# Designing a minibinder for a Synechocystis DUF4258 protein

The target is a DUF4258 domain-containing protein from an unclassified Synechocystis.

Target sequence: MGKQSTLNQLIQQDANIIPSETITSFNSYKDDNHLQRRQQQRAINTAMIQVALTYGQQDYSHGSVRFTLTDRLLRQSPYAKMTDALRGLRVICQPTITNTQIVTAYWHHQTKQRAR

Starting binder: EIKKYILEAKTFLEADREAHKVAKEIRKIKGDNITAYFSVEFKGDETIYIWEIYFIDDPNNIFAIIYVTTKKLKNQ

Every structure and binding outcome here is a computer prediction, with nothing measured at the bench.

## 1. p.Leu13Phe

Leu13, in the binder's first helix, rests against target Ile18 and Leu53. Does p.Leu13Phe predict a better binder, a worse one or an equivalent one?

A better one, which becomes the incumbent, the best design so far. The ring keeps Ile18 and trades Leu53 for target Pro19 and Thr22, while binder Ser39 meets target Tyr60. The larger side chain may help by reaching farther across the surface, though contacts shift elsewhere too.

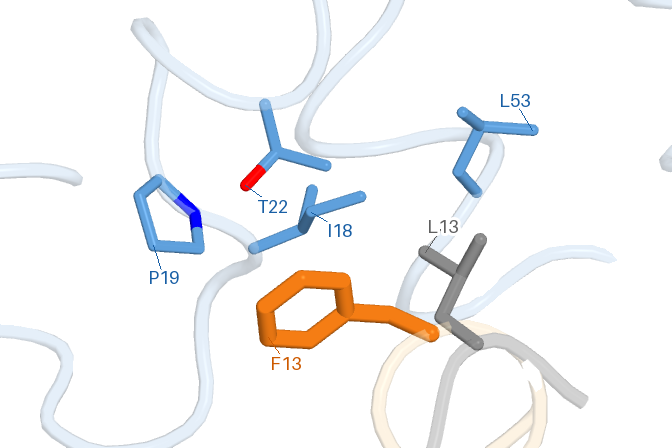
The p.Leu13Phe site with target Ile18, Pro19, Thr22 and Leu53, showing the old side chain in gray, the new in orange and target residues in blue. The close-ups each come from a single predicted structure, whose polar contacts are dashed; only those that persist from model to model count as bonds in the text.

## 2. p.Ser39Ala

Binder Ser39, on the second strand, lies against target Tyr60. Does p.Ser39Ala damage predicted binding?

It does, and the incumbent stays. Alanine only grazes Tyr60, and binder Trp51 loses a hydrogen bond to the target's Thr96 backbone. A lone methyl group may be too short to maintain contact with the tyrosine.

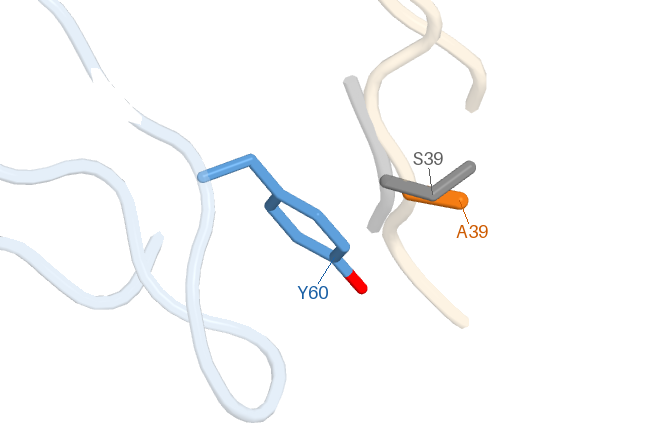
The p.Ser39Ala change beside target Tyr60.

## 3. p.Lys21Glu

Lys21, in the binder's first helix, has no lasting contact with the target. Is p.Lys21Glu a neutral change in the model?

Yes, so it is not carried forward. Glutamate also stays clear of the target, which probably explains why reversing the charge matters little. Binder Trp51 loses its bond to target Thr96 here too, without evident cost.

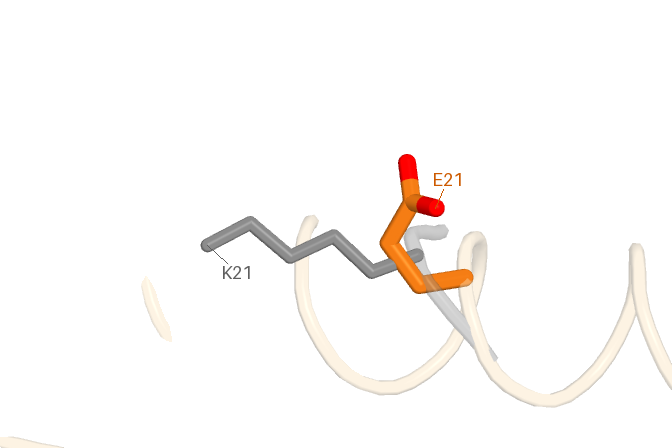
The p.Lys21Glu site, with no target residue near enough to draw.

## 4. p.Ile62Pro

Ile62 sits in a binder loop and makes no consistent target contact. Is p.Ile62Pro expected to favor binding?

Yes, and this variant takes over. Proline does not engage the target either, but binder Tyr37 gains a hydrogen bond to target Tyr60, and binder Phe38 gains contact with target Val65. Proline restricts the backbone, so it may act indirectly by steadying the loop.

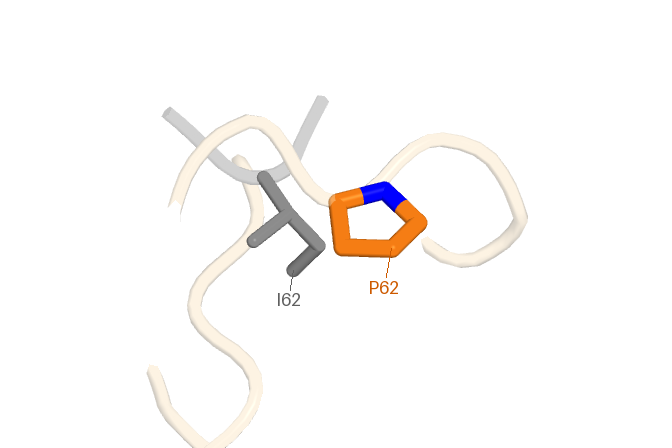
The p.Ile62Pro site, with no target residue within drawing range.

## 5. p.His20Gln + p.Thr47Ser + p.Trp51Gln

Binder His20 touches target Thr98 and Asn99 and hydrogen-bonds to the backbone at Thr96 and Asn99. On the binder's third strand, Thr47 skims target Gln58, while Trp51 covers target Pro95 and bonds to the Thr96 backbone. Do these changes together improve predicted binding, worsen it or leave it alone?

They worsen it greatly and are dropped. Gln20 lies along target residues 97–99, Gln51 touches Ile97, and Ser47 still skims Gln58. The backbone bonds and Trp51's cover over Pro95 are gone. Replacing two rings with flexible polar chains plausibly loosens the hold on this target loop, but the blame cannot be divided.

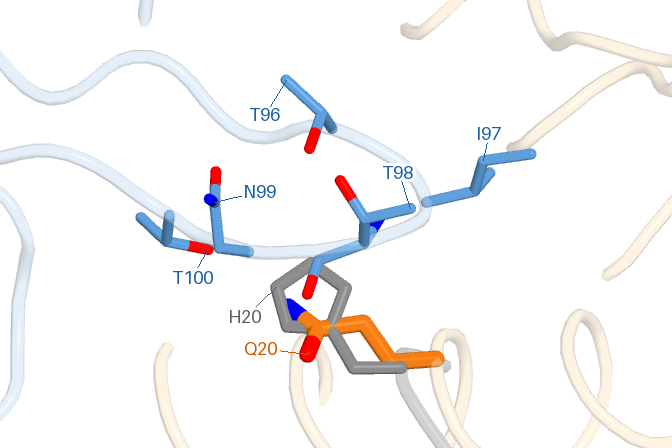
The p.His20Gln change with target Thr96, Ile97, Thr98, Asn99 and Thr100.

## 6. p.Phe12Met + p.Phe38Tyr + p.Leu73Ile

Binder Phe12 nestles against target Val65, Phe67, Cys93 and Pro95. Binder Phe38 contacts target Tyr60, Val65 and Pro95, and its backbone bonds to Tyr60. Binder Leu73, in a loop, touches target Asn16 and Thr54. Does modelled binding suffer when all three change?

It does, severely, and the incumbent holds. The model cannot place this variant reliably, so there are no new contacts to read. Removing one ring and adding a hydroxyl to another could disrupt their shared hydrophobic patch, although the isoleucine may contribute too.

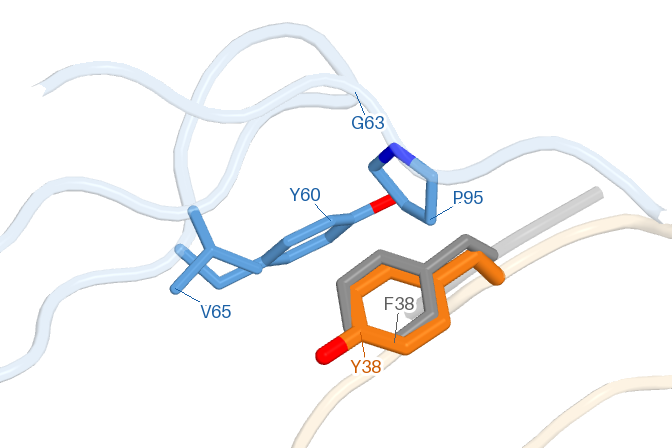
The p.Phe38Tyr change with target Tyr60, Gly63, Val65 and Pro95.

## 7. p.Thr11Val + p.Phe13Leu + p.Thr35Asp

The binder's loop residue Thr11 has no regular target partner. Its Phe13 now touches target Ile18, Thr22, Phe26 and Leu53, and its Thr35 brushes target Ile97. Is this combination predicted to be neutral?

No, it is strongly beneficial and becomes the incumbent. Val11 settles against target Thr54, Leu13 returns to Ile18 and Leu53, and Asp35 still only brushes Ile97. Swapping a hydroxyl for a methyl at position 11 may improve packing, but no change is isolated. Undoing p.Leu13Phe is compatible with a large gain, so phenylalanine is not required there.

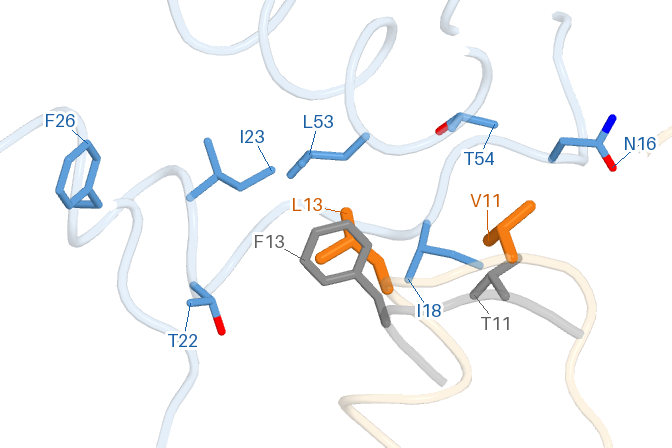
The p.Phe13Leu and p.Thr11Val changes with target Asn16, Ile18, Thr22, Ile23, Phe26, Leu53 and Thr54.

## 8. p.Leu73His

Binder Leu73 now lies against target Asn16 and Tyr55. Would the model call p.Leu73His favorable?

No, it is highly unfavorable and is discarded. No trustworthy bound arrangement emerges. Histidine is more polar than leucine and differently shaped, but the contacts do not explain so large a drop.

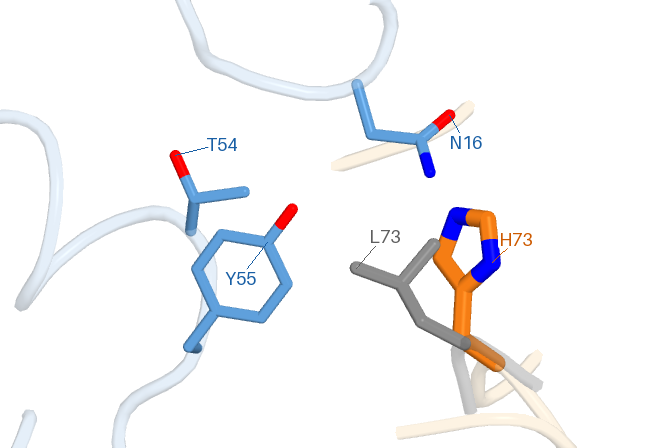
The p.Leu73His change with target Asn16, Thr54 and Tyr55.

## 9. p.Asp16Ala + p.His20Tyr + p.Val40Met

In the binder's helix, Asp16 hydrogen-bonds to target Thr100, while His20 lines target residues 97–99 and bonds to the Thr96 backbone. On its second strand, Val40 touches target Tyr60. Is the resulting binder predicted to be better, worse or equivalent?

Better, and all three changes are kept. Ala16 gives up its bond, but Tyr20 bonds to Thr100 and to the backbone of Asn99 and Thr100 while still lining the loop. Met40 spans target Gln58, Tyr60 and Val65. The longer side chains appear to reach more of the target, though they cannot be credited separately.

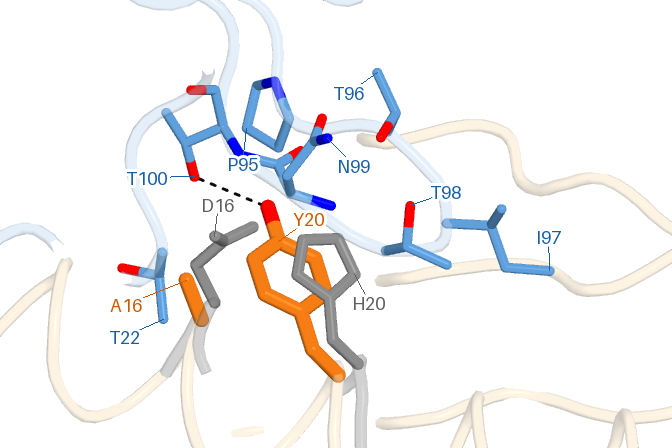
The p.His20Tyr and p.Asp16Ala changes with target Thr22 and the stretch from Pro95 to Thr100.

## 10. p.Tyr20Met

Binder Tyr20 runs along target Ile97, Thr98 and Asn99, with hydrogen bonds to Asn99 and Thr100. Does p.Tyr20Met harm predicted binding?

It doesn't; the prediction is about level, and tyrosine stays. Methionine covers the same stretch without those bonds. This suggests that filling the space along the loop matters more than hydrogen bonding at this position.

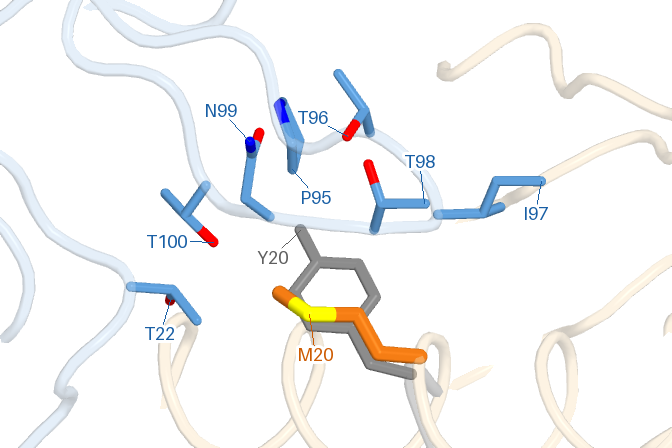
The p.Tyr20Met change with target Thr22 and the stretch from Pro95 to Thr100.

## 11. p.Asp35Trp + p.Met40Leu + p.Trp51Thr

Binder Asp35 is at the fringe of target Ile97, and binder Met40 spans target Gln58, Tyr60 and Val65. Binder Trp51 covers target Pro95 and bonds to the Thr96 backbone. Is this set neutral for computed binding?

No, it is very detrimental and is rejected. The model finds no convincing way to dock it. Trp51 is a suspect, since variant 5 also removed it and fared badly, but added bulk at position 35 or branching at 40 could also be responsible.

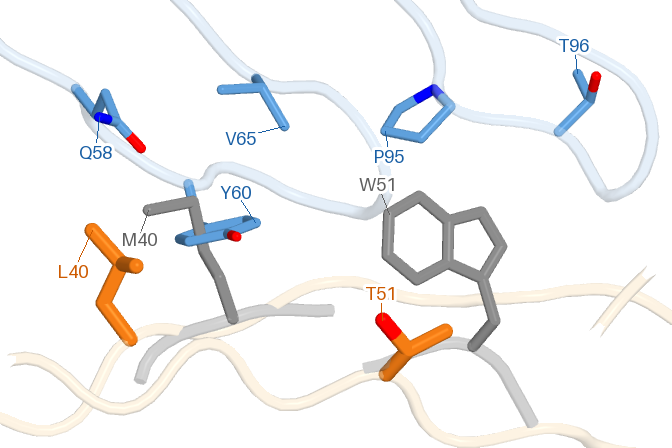
The p.Met40Leu and p.Trp51Thr changes with target Gln58, Tyr60, Val65, Pro95 and Thr96.

## 12. p.Leu73Met

Binder Leu73 still touches target Asn16 and Tyr55. Is p.Leu73Met likely to help binding?

In the model it neither helps nor harms, so leucine remains. Methionine leaves Tyr55 and only grazes Asn16, which binder Val11 now contacts. Leucine's particular contacts seem dispensable in this incumbent.

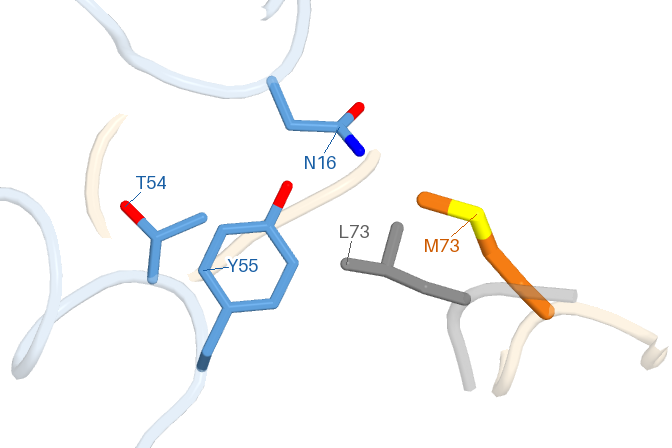
The p.Leu73Met change with target Asn16, Thr54 and Tyr55.

## 13. p.Tyr20Thr + p.Phe38Leu + p.Met40Val

Binder Tyr20 lines target residues 97–99 and bonds to Asn99 and Thr100. Binder Phe38 and Met40 share target Tyr60 and Val65, and reach Pro95 and Gln58 respectively. Does this variant come out ahead, behind or level in predicted binding?

Far behind, leaving the incumbent in place. Thr20 touches only Thr98, and Val40 only Tyr60. Leu38 keeps Pro95 and the backbone bond to Tyr60, but loses the ring's contacts with Tyr60 and Val65. Shrinking all three side chains probably leaves the interface underfilled.

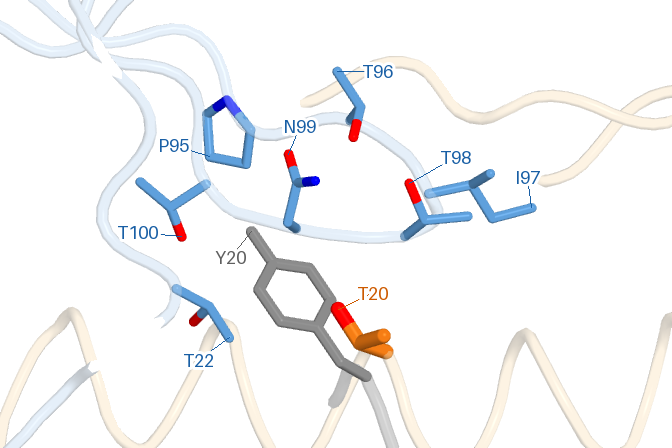
The p.Tyr20Thr change with target Thr22 and the stretch from Pro95 to Thr100.

## 14. p.Leu13Met + p.Glu14Gln + p.Ser39Thr

Binder Leu13 sits against target Ile18, Ile23 and Leu53, with binder Glu14 also touching Ile18. Binder Ser39 meets target Tyr60. Do these changes weaken modelled binding?

They don't; it holds about steady, and none is adopted. Each new side chain keeps its predecessor's partners. These conservative swaps apparently preserve the shapes that matter, and the charge at position 14 seems to add little.

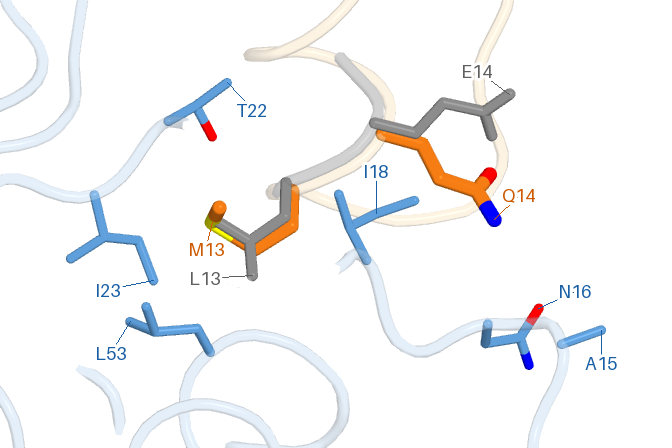
The p.Leu13Met and p.Glu14Gln changes with target Ala15, Asn16, Ile18, Thr22, Ile23 and Leu53.

## 15. p.Phe42Leu

Phe42, on the binder's second strand, touches target Gln58. Is p.Phe42Leu neutral as far as predicted binding goes?

Yes, and the incumbent is unchanged. Leucine makes no persistent target contact, so the ring's meeting with this polar residue is probably peripheral.

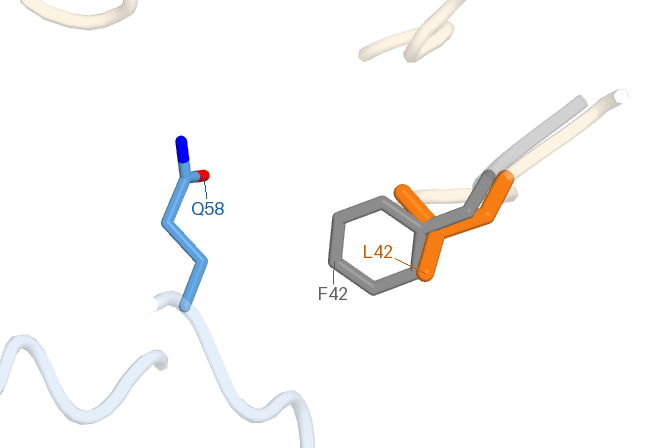
The p.Phe42Leu change beside target Gln58.

## 16. p.Phe38Thr

Binder Phe38 fits among target Tyr60, Val65 and Pro95, with a backbone hydrogen bond to Tyr60. Is p.Phe38Thr a favorable change in the prediction?

No, it is strongly unfavorable and is set aside. Threonine touches Pro95 and Thr96 and bonds to the Pro95 backbone, but abandons Tyr60 and Val65. The binder shifts, and its Phe12 loses target Cys93 and Thr100. A small polar side chain seems unable to replace the ring that seats the binder on this hydrophobic patch.

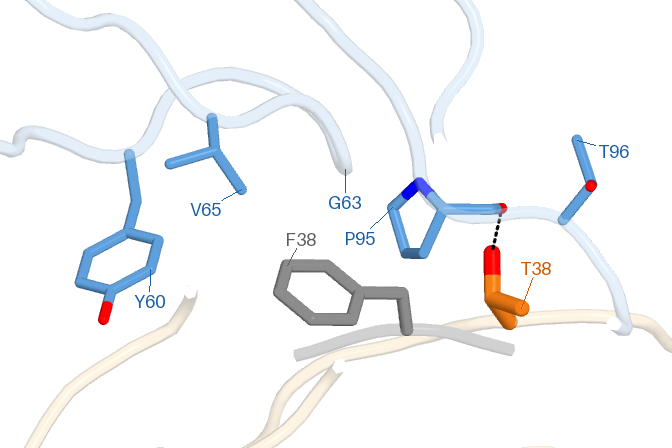
The p.Phe38Thr change with target Tyr60, Gly63, Val65, Pro95 and Thr96.

## 17. p.Leu73Tyr

Binder Leu73 rests beside target Asn16 and Tyr55. Does p.Leu73Tyr give a stronger, weaker or equivalent binder in the model?

An equivalent one, so leucine is retained. Tyrosine has no stable target contact, again suggesting that this position contributes little. Its tolerance also means that a ring or a polar group alone cannot explain the histidine result, which came on an earlier incumbent.

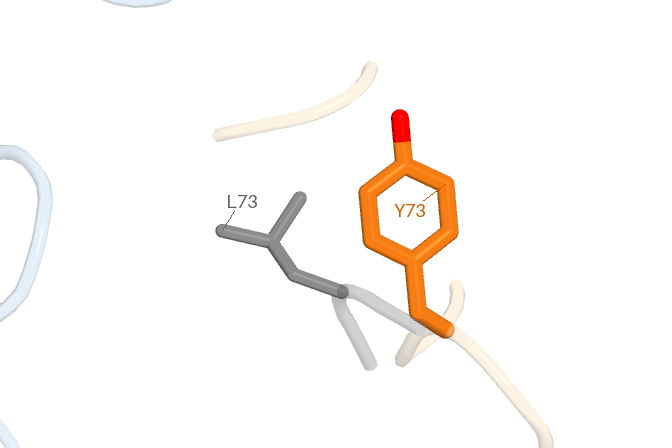
The p.Leu73Tyr site with the old binder overlaid on the new pose and no target residue near enough to draw.

## 18. p.Val11Thr + p.Arg27Trp + p.Ile53Leu

Binder Val11 touches target Thr54. The binder's Arg27, on the helix, and Ile53, on the third strand, both press against target Ile97. Is this trio expected to damage binding?

Yes, badly, and the incumbent stands. Thr11 loses Thr54, Trp27 contacts Ile97 and Thr98, and Leu53 all but lets go of Ile97. The binder moves, and its Tyr20 loses the bond to the target's Asn99 backbone. Reshaping the pocket around Ile97 and removing valine's contact are both plausible causes.

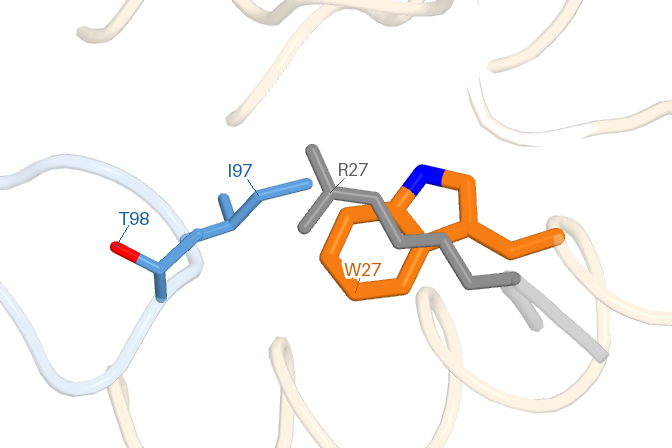
The p.Arg27Trp change with target Ile97 and Thr98.

## 19. p.Ser39Arg

Binder Ser39 lies against target Tyr60. Is p.Ser39Arg predicted to be neutral?

Yes, and serine stays. Arginine maintains the Tyr60 contact, as threonine did and alanine largely did not. Reaching the tyrosine seems to matter more than the exact size or charge.

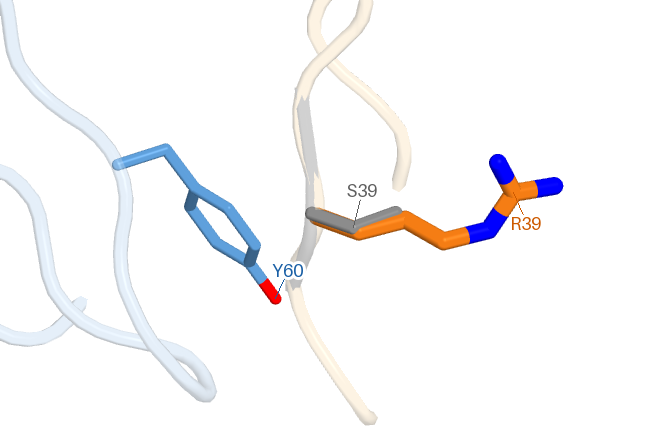
The p.Ser39Arg change beside target Tyr60.

## What this target wants from a binder

The best design overall is variant 9, predicted to bind far better than the start and with a confidently modelled interface. It carries p.Thr11Val + p.Asp16Ala + p.His20Tyr + p.Thr35Asp + p.Val40Met + p.Ile62Pro.

Final binder: EIKKYILEAKVFLEAAREAYKVAKEIRKIKGDNIDAYFSMEFKGDETIYIWEIYFIDDPNNPFAIIYVTTKKLKNQ

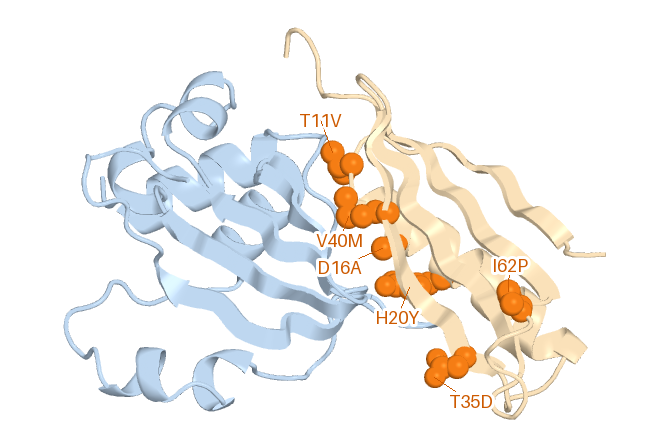
The final complex, with the target in pale blue, the binder in pale orange and side chains that differ from the start as orange spheres.

The predictions favor large hydrophobic side chains on the target patch formed by Tyr60, Val65, Phe67, Cys93 and Pro95. Binder Phe38 has the clearest support. Phe12, Trp51 and Met40 also look worth keeping, though they were only changed in combinations.

Along the target's Thr96–Thr100 loop, the model favors a long side chain at binder position 20, either tyrosine or methionine. Target Ile97 sits among binder Ala23, Arg27, Ile34, Ala36 and Ile53, a pocket probably best left intact. The preferred design also places Val11 against target Thr54 and a hydrophobic residue 13 against target Ile18. It has proline at binder position 62, away from the target, and a residue 39 that reaches target Tyr60.

Binder positions 21, 42 and 73 tolerate some substitutions without predicted gain. The predictions argue against histidine at 73, alanine at 39 and, above all, trading the central aromatic side chains for small or polar ones.